# Designing a minibinder for a Novosphingobium PilZ protein

The target is a PilZ domain-containing protein from Novosphingobium.

Target sequence: MTTGRRGNGRLHVRLPARLVTHTATRQVVLSDLSCNGARVLMHEPLAIGCEVVLEWDRFDAFGTVVWCHADRSGIAFIDPVEKAVLIATRALDDRARLPQDRELVRQVAKRWVEGSARL

Starting binder: SPAFFEPYFKRIAEADDPAAAVEATIENLDSLLDDDVNFYFGNPDAPDADDEEAEETYRRFRQGFEELLERARNGDPSKEEIAEYEARMKAALQ

Co-folded model of the target and the binder:
């Protein structure tokens, strides 16, 4: 995950993102990113050919939905994003993927639900 | 899916220089192929995805835009002519 790829490397990530259409904004998970496209996870698919702006962190990219399978959708960008965007996105994902951060959040939520007291 | 290309045809129909817009479309398709042919033109989630099928799909799409490019280099096509190329591509993909 931390190894960079020159040019058209494809990142496997898990980041919050949004898809903005003419009619709506949807919260999605960005799961795959390259200079030329992205895969997102969302509950309700958009129509193939739908024009979207994908927004994550401080970045955005304009593209179209090219496929939908189950909760996954592929987006092809009309104009490629710059490699610096991929580098910055990898850094965001490296921080978000730290297992102890995710496990800590899960443990806190579990303790609230179960009524477990801290000791 | 044929709906994939609607934004490209719209850009071409609206362009001041249709031939240049078609050239840009072909360059974009070539970049998608170079990135990951199965992701854009195949079934990216199939465990036994076949690059050959995805590459054939790419070639069919590219050929359609090459035909439009040749047309556009012989005089600007009307919006109706561009729509005819889109319809042909959609029919060929069913």
């Amino acid at each position: 995950m931390t190894t960079g790829r020159r040019g058209n490397g494809r990142l496997h990530v898990r980041l919050p993102a949004r898809l903005v259409t003419h009619t709506a904004t949807r919260q999605v998970v960005l799961s795959d990113l390259s200079c030329n496209g992205a895969r997102v996870l969302m509950h309700e698919p958009l129509a193939i050919g739908c024009e979207v702006v994908l927004e994550w962190d401080r970045f955005d990219a304009f593209g179209t939905v090219v496929w939908c399978h189950a909760d996954r959708s592929g987006i092809a960008f009309i104009d490629p994003v710059e490699k610096a965007v991929l580098i910055a996105t990898r850094a965001l994902d490296d921080r978000a993927r730290l297992p102890q951060d995710r496990e800590l959040v899960r443990q806190v939520a579990k303790r609230w639900v179960e009524g477990s007291a801290r000791l | 899916s044929p709906a994939f290309f609607e934004p490209y045809f719209k850009r071409i129909a609206e362009a001041d220089d249709p031939a240049a817009a078609v050239e840009a479309t072909i360059e974009n398709l070539d970049s998608l192929l170079d990135d990951d042919v199965n992701f854009y033109f195949g079934n990216p989630d199939a465990p036994d995805a076949d690059d050959e099928e995805a590459e054939e799909t790419y070639r069919r799409f590219r050929q359609g835009f090459e035909e439009l490019l040749e047309r556009a280099r012989n005089g600007d096509p009307s919006k109706e002519e561009i729509a005819e190329y889109e319809a042909r591509m959609k029919a060929a993909l069913q």

Every structure and binding verdict here comes from a computed prediction, not a measurement.

## The loop after helix 3 and the first two helices

Round 1. Would P44D+D45V hurt how this binder sticks to the target?

Result: Yes, it's predicted to hurt badly. In the starting design, the binder's loop residue P44 rests against target W67, while D45 grazes target H69 and R72. With both swaps, no reliable bound arrangement emerges. Trading a rigid, nonpolar ring for a charge beside tryptophan may be costly, though either swap could be responsible. The starting design remains the running best.

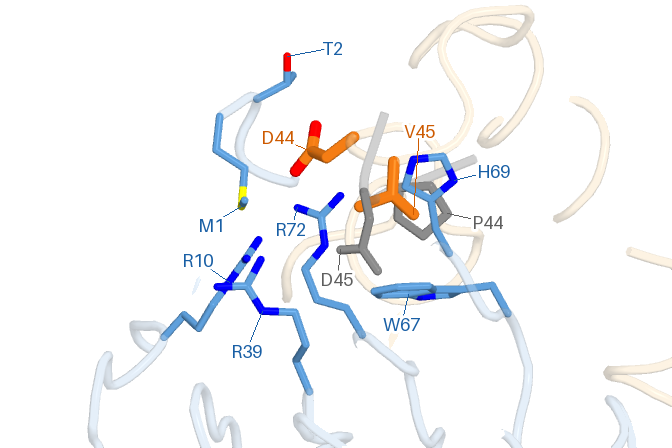
P44D and D45V near target W67, H69 and R72, with old side chains gray, new ones orange and target residues blue. In every panel, a dashed line is a polar contact in that particular model; some don't hold up in repeat predictions, and the text doesn't count them.

Round 2. Is K10R+S31G better, worse, or the same as the running best for binding the target?

Result: Better, by prediction, and both swaps carry forward. On binder helix 1, K10 only brushes target E51, whereas the new arginine forms a salt bridge with it. Position 31 on helix 2 skims target N36 before and after. Arginine's broad, charged tip plausibly reaches the carboxylate more easily, but the glycine may also contribute.

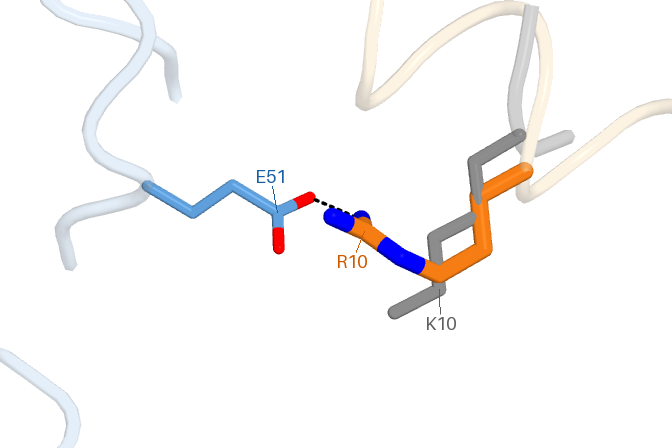
K10R beside target E51.

Round 3. Does P7F+D45E help or hurt?

Result: It's predicted to hurt a great deal. Binder P7, in helix 1, nestles against target E51 and T64. In the current running best, binder D45 makes salt bridges with target R39 and R72 and a hydrogen bond to H69. The variant cannot be placed with confidence. Phenylalanine may be too bulky for proline's spot, or the longer glutamate may misplace its charge.

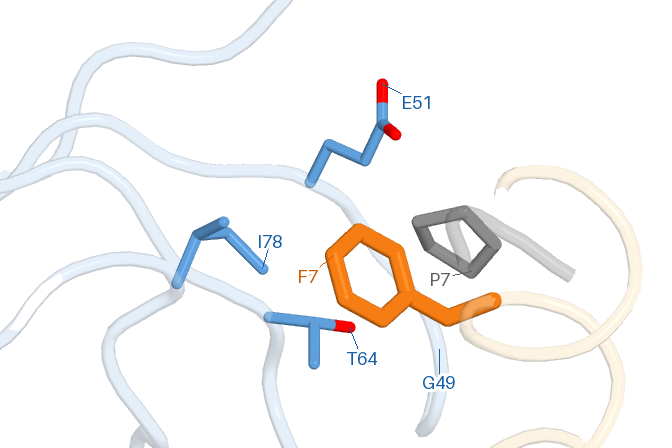
P7F with target G49, E51, T64 and I78.

## Helices 2, 3 and 4

Round 4. What should we expect F39V+E55M to do to the strength of binding, if anything?

Result: Probably weaken it sharply. Binder F39, in helix 3, lies against target R10, A38, R39, W67 and G74, with a backbone hydrogen bond to W67. Binder E55, in helix 4, has no lasting contact. The variant finds no convincing pose. The likelier cause is valine, which is too small to cover the same surface as an aromatic ring.

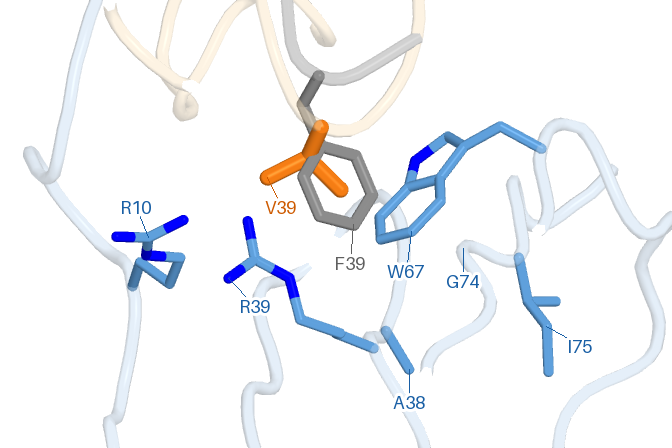
F39V among target R10, A38, R39, W67 and G74.

Round 5. With D35W+E55Y, does the binder become less sticky toward the target?

Result: Yes, far less sticky in the prediction. Binder D35, in helix 2, pairs its charge with target R10, hydrogen-bonds to S34 and leans on N36. Tryptophan is bulky and cannot form that salt bridge, which may be why no dependable complex appears. Binder E55 holds nothing on the target, but it changes both here and in round 4, so it cannot be cleared.

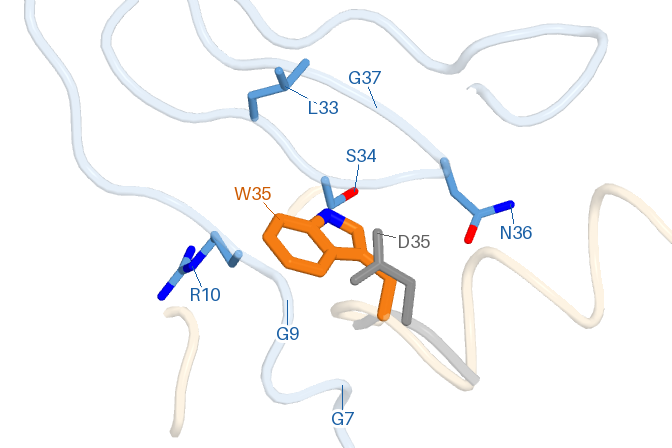
D35W near target R10, S34 and N36.

## The N-terminus and the loop before helix 4

Round 6. Could A3L cost the binder some of its grip on the target?

Result: No, the predicted grip tightens, and A3L joins the running best. In the binder's opening loop, A3 sits against target I48, while leucine only brushes I48 and G49. Binder S1 also leaves target I48, and binder Y40 loses a hydrogen bond to target R10. Leucine offers more nonpolar surface, but these contacts don't explain the gain.

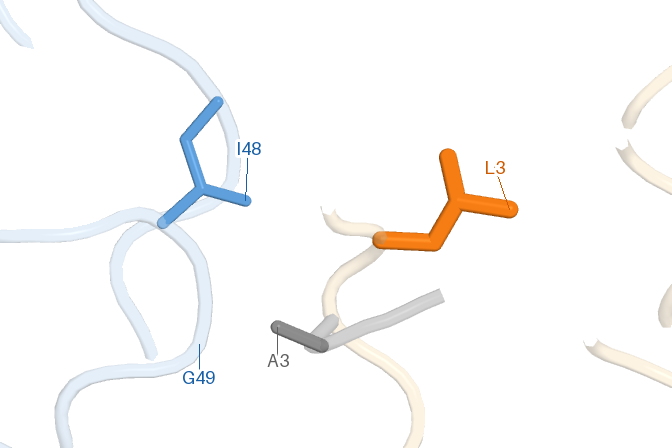
A3L beside target I48 and G49.

Round 7. Would D51W hurt the binder's hold on the target?

Result: Yes, it's predicted to hurt severely. Neither residue at this binder loop position keeps a contact with the target. Elsewhere, binder P7 gains contact with target I78, and binder R11 a salt bridge with target D79, so the contacts leave the drop unexplained. The aspartate might matter for the loop's shape or charge.

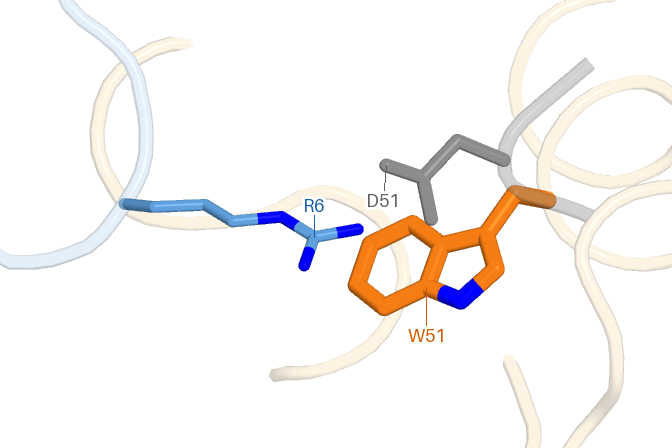
D51W near target R6, with the old binder laid onto the new pose.

Round 8. Does P2F+D51W bind better than the running best, worse, or the same?

Result: Far worse, as modelled. Binder P2, in the opening loop, touches target I48, while D51 has no stable partner. The variant has no trustworthy pose. Since D51W alone is already very damaging, this says little about phenylalanine at position 2.

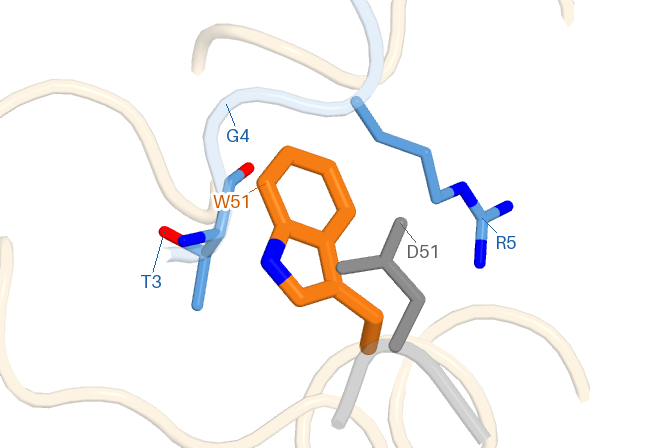
D51W near target T3, G4 and R5.

## Across the binder's helices

Round 9. Does L32M+F61Y help or hurt?

Result: It helps, by prediction, and both swaps are kept. On binder helix 2, L32 contacts target A76, whereas methionine lies against N36. Position 61, in helix 4, stays off the target. Binder P7 adds contacts with target F62 and I78, and binder E6 comes near the like-charged target E51. Meanwhile binder R11, D35 and F39 lose their packing against target I78, N36 and R39, respectively. Flexible methionine may let the interface resettle, but neither swap is tested alone.

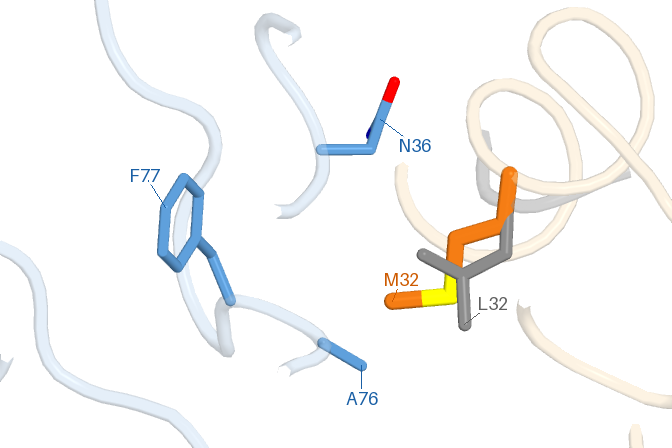
L32M with target N36, A76 and F77.

Round 10. What, if anything, is E14A expected to do to binding strength?

Result: Probably nothing, and the swap is not kept. Position 14 in binder helix 1 makes no persistent target contact as glutamate or alanine, which suggests that its charge is dispensable.

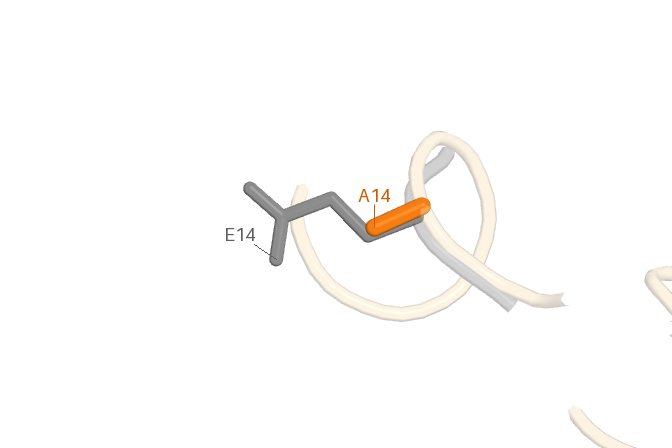
E14A, with no target residue close enough to draw.

Round 11. Does N74R+E86R make the binder less sticky?

Result: Yes, it's predicted to be less sticky. These positions, in binder helices 4 and 5, engage the target neither before nor after. Elsewhere, binder D45 loses a backbone hydrogen bond to target H69 and binder P47 leaves target W67, although binder Y8 gains a hydrogen bond to the backbone of target F77. Added positive charge may indirectly disfavor a site bordered by arginines.

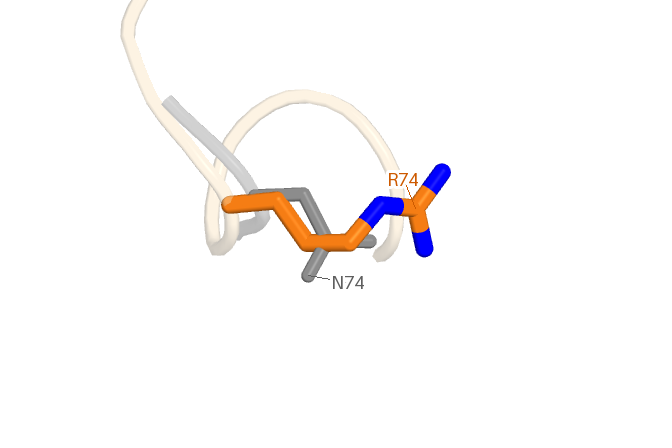
N74R, with no target residue within drawing range.

## Helix 1 and the opening loop

Round 12. Could E6N loosen the binder's grip?

Result: Yes, the computed grip loosens greatly. Binder E6, in helix 1, sits close to target E51, so removing a negative charge might seem helpful. Yet the asparagine variant yields no credible complex. The contacts don't account for this, and they show that an apparent repulsion is not always worth removing.

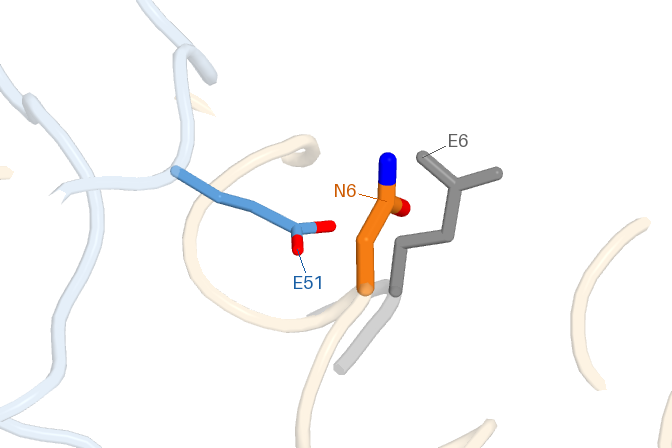
E6N beside target E51, with the variant laid onto the earlier design's pose.

Round 13. Would P2I hurt how the binder sticks?

Result: No, the prediction shows no real effect. In the current running best, binder P2 no longer holds a target contact, and isoleucine makes none either. This loop position seems to tolerate the swap, but proline stays.

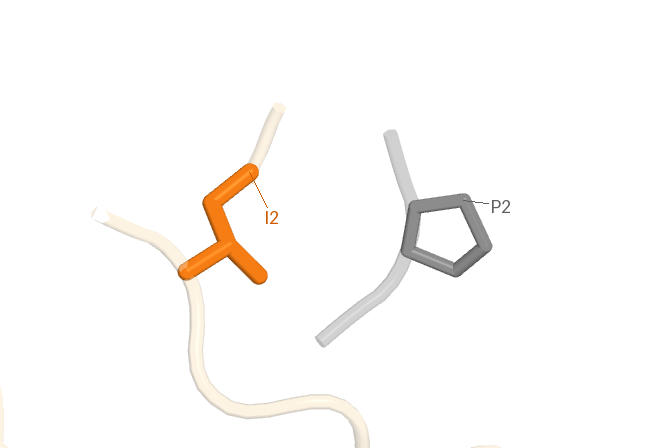
P2I, with the old binder laid onto the new pose and no target residue near enough to draw.

Round 14. Is E6N+P7A better, worse, or the same as the running best?

Result: Much worse, by prediction. Binder P7 now fits against target E51, F62, T64 and I78, and binder E6 is near that same glutamate. The variant lacks a reliable pose. Alanine would cover less of this patch, but E6N alone causes a large drop, so the cost of P7A is unknown.

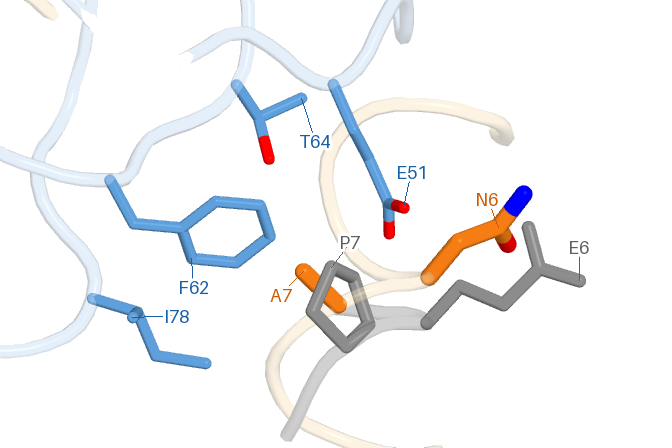
E6N and P7A with target E51, F62, T64 and I78.

## Aromatic and polar contacts around the target's strands

Round 15. Does F4Y+D36A help or hurt?

Result: It's predicted to hurt heavily. Binder F4, in the opening loop, covers target strand residues T64, V66 and A76. Tyrosine instead lies against I48 and G49, and the pose shifts. Binder loop position 36 goes from grazing target R10 to grazing R5. Binder D35 loses its salt bridge to target R10, and binder F39 its backbone bond to target W67. The added hydroxyl may suit F4's largely nonpolar patch poorly, though D36A could share the blame.

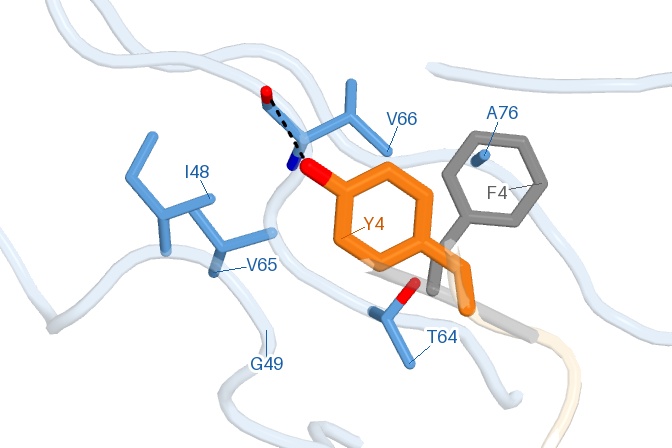
F4Y with target I48, G49, T64, V66 and A76.

Round 16. What would we expect Y8F+N28E to do to binding?

Result: Probably weaken it drastically. Binder Y8, in helix 1, rests on target I78. Binder N28, in helix 2, hydrogen-bonds to target N36 and the backbone of F77 and I78. No convincing arrangement survives the swaps. Glutamate is longer than asparagine and its carboxylate cannot donate hydrogen bonds, so it may break this network. The lost tyrosine hydroxyl could matter too.

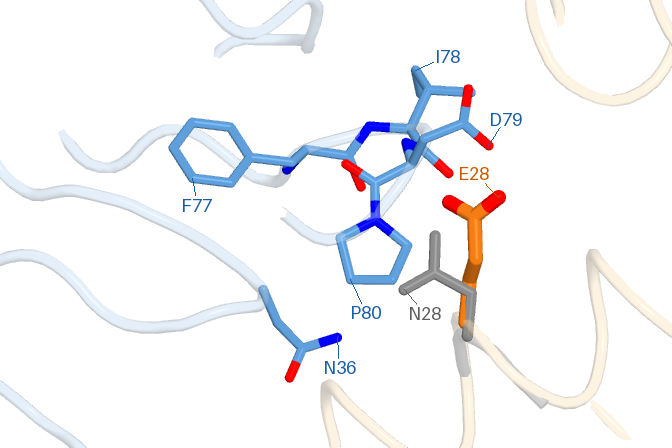
N28E near target N36, F77 and I78, with the variant laid onto the earlier design's pose.

Round 17. With F4K+R11Y, does the binder become less sticky?

Result: Yes, much less sticky as computed, with no dependable pose. Lysine puts a charge where binder F4 meets target T64, V66 and A76. Tyrosine removes the charge that binder R11, in helix 1, pairs with target D79. Either mismatch could plausibly explain the loss.

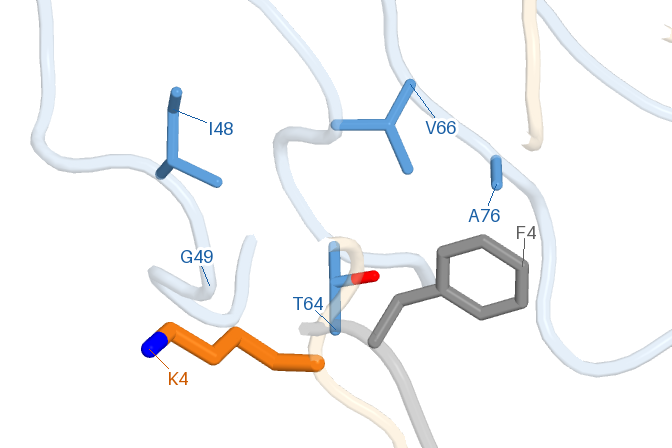
F4K near target T64, V66 and A76, with the variant laid onto the earlier design's pose.

Round 18. Could R11H+D45E cost the binder some grip?

Result: Yes, the predicted grip loosens. Histidine at binder position 11 touches target I78 but gives up the salt bridge to D79, as expected of a shorter, mostly neutral side chain. Glutamate at loop position 45 only skims target C68 and H69, losing the backbone hydrogen bond to H69. Binder P7 also slips off target F62. Either lost polar contact could contribute.

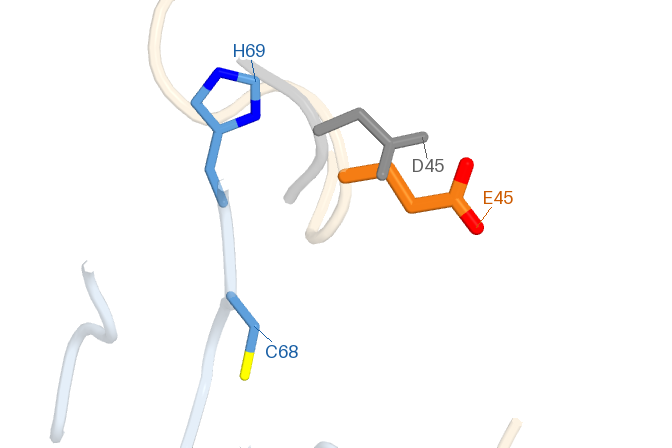
D45E beside target C68 and H69.

Round 19. Would Y40F hurt how this binder holds the target?

Result: Yes, it's predicted to hurt a lot. Binder Y40, in helix 3, lies against target N36, G37 and A76 and hydrogen-bonds to S34 and the G37 backbone. Phenylalanine keeps the packing but makes neither bond. The pose shifts: binder F4 loses target V66, which binder S1 picks up, and binder P7 leaves target E51. Only a hydroxyl is removed, so that group probably helps hold the binder in position.

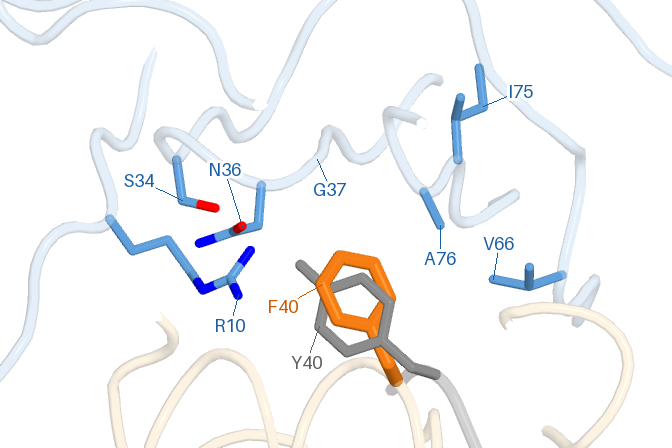
Y40F with target S34, N36, G37 and A76.

## What this target wants from a binder

The best design overall comes from round 9. It carries A3L+K10R+S31G+L32M+F61Y and is predicted to bind far better than the start, with a confidently modelled interface.

Final binder: SPLFFEPYFRRIAEADDPAAAVEATIENLDGMLDDDVNFYFGNPDAPDADDEEAEETYRRYRQGFEELLERARNGDPSKEEIAEYEARMKAALQ

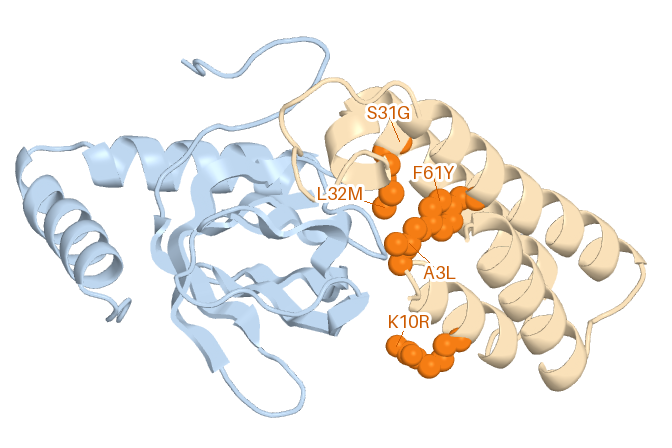
The final complex, with the target pale blue, the binder pale orange and side chains that differ from the start as orange spheres.

The predictions favor rings laid against the target's strands and adjoining loops: binder F4 on target T64, V66 and A76, compact P7 on F62, T64 and I78, and F39 on A38, W67 and G74. At binder position 40 they favor tyrosine, hydroxyl included. That preference rests on a single swap, whereas the other three are inferred from paired swaps.

Around these rings, they favor matched polar partners. Binder arginines 10 and 11 meet target E51 and D79, while binder aspartates 35 and 48 meet target R10 and R72, though position 48 is untested. Binder N28 supplies an amide for target N36 and nearby backbone, and the binder loop bearing P44, D45 and P47 follows target W67 and H69. Leucine is favored at binder position 3, as is methionine 32 together with tyrosine 61, for less clear reasons.

The predictions argue against stripping the binder's Y40 hydroxyl and, more tentatively, against making F4 polar, shrinking F39, resizing P7 or disturbing the polar pairs. They also disfavor E6N, D51W and N74R+E86R, so a binder residue with no helpful target contact is not automatically free to change.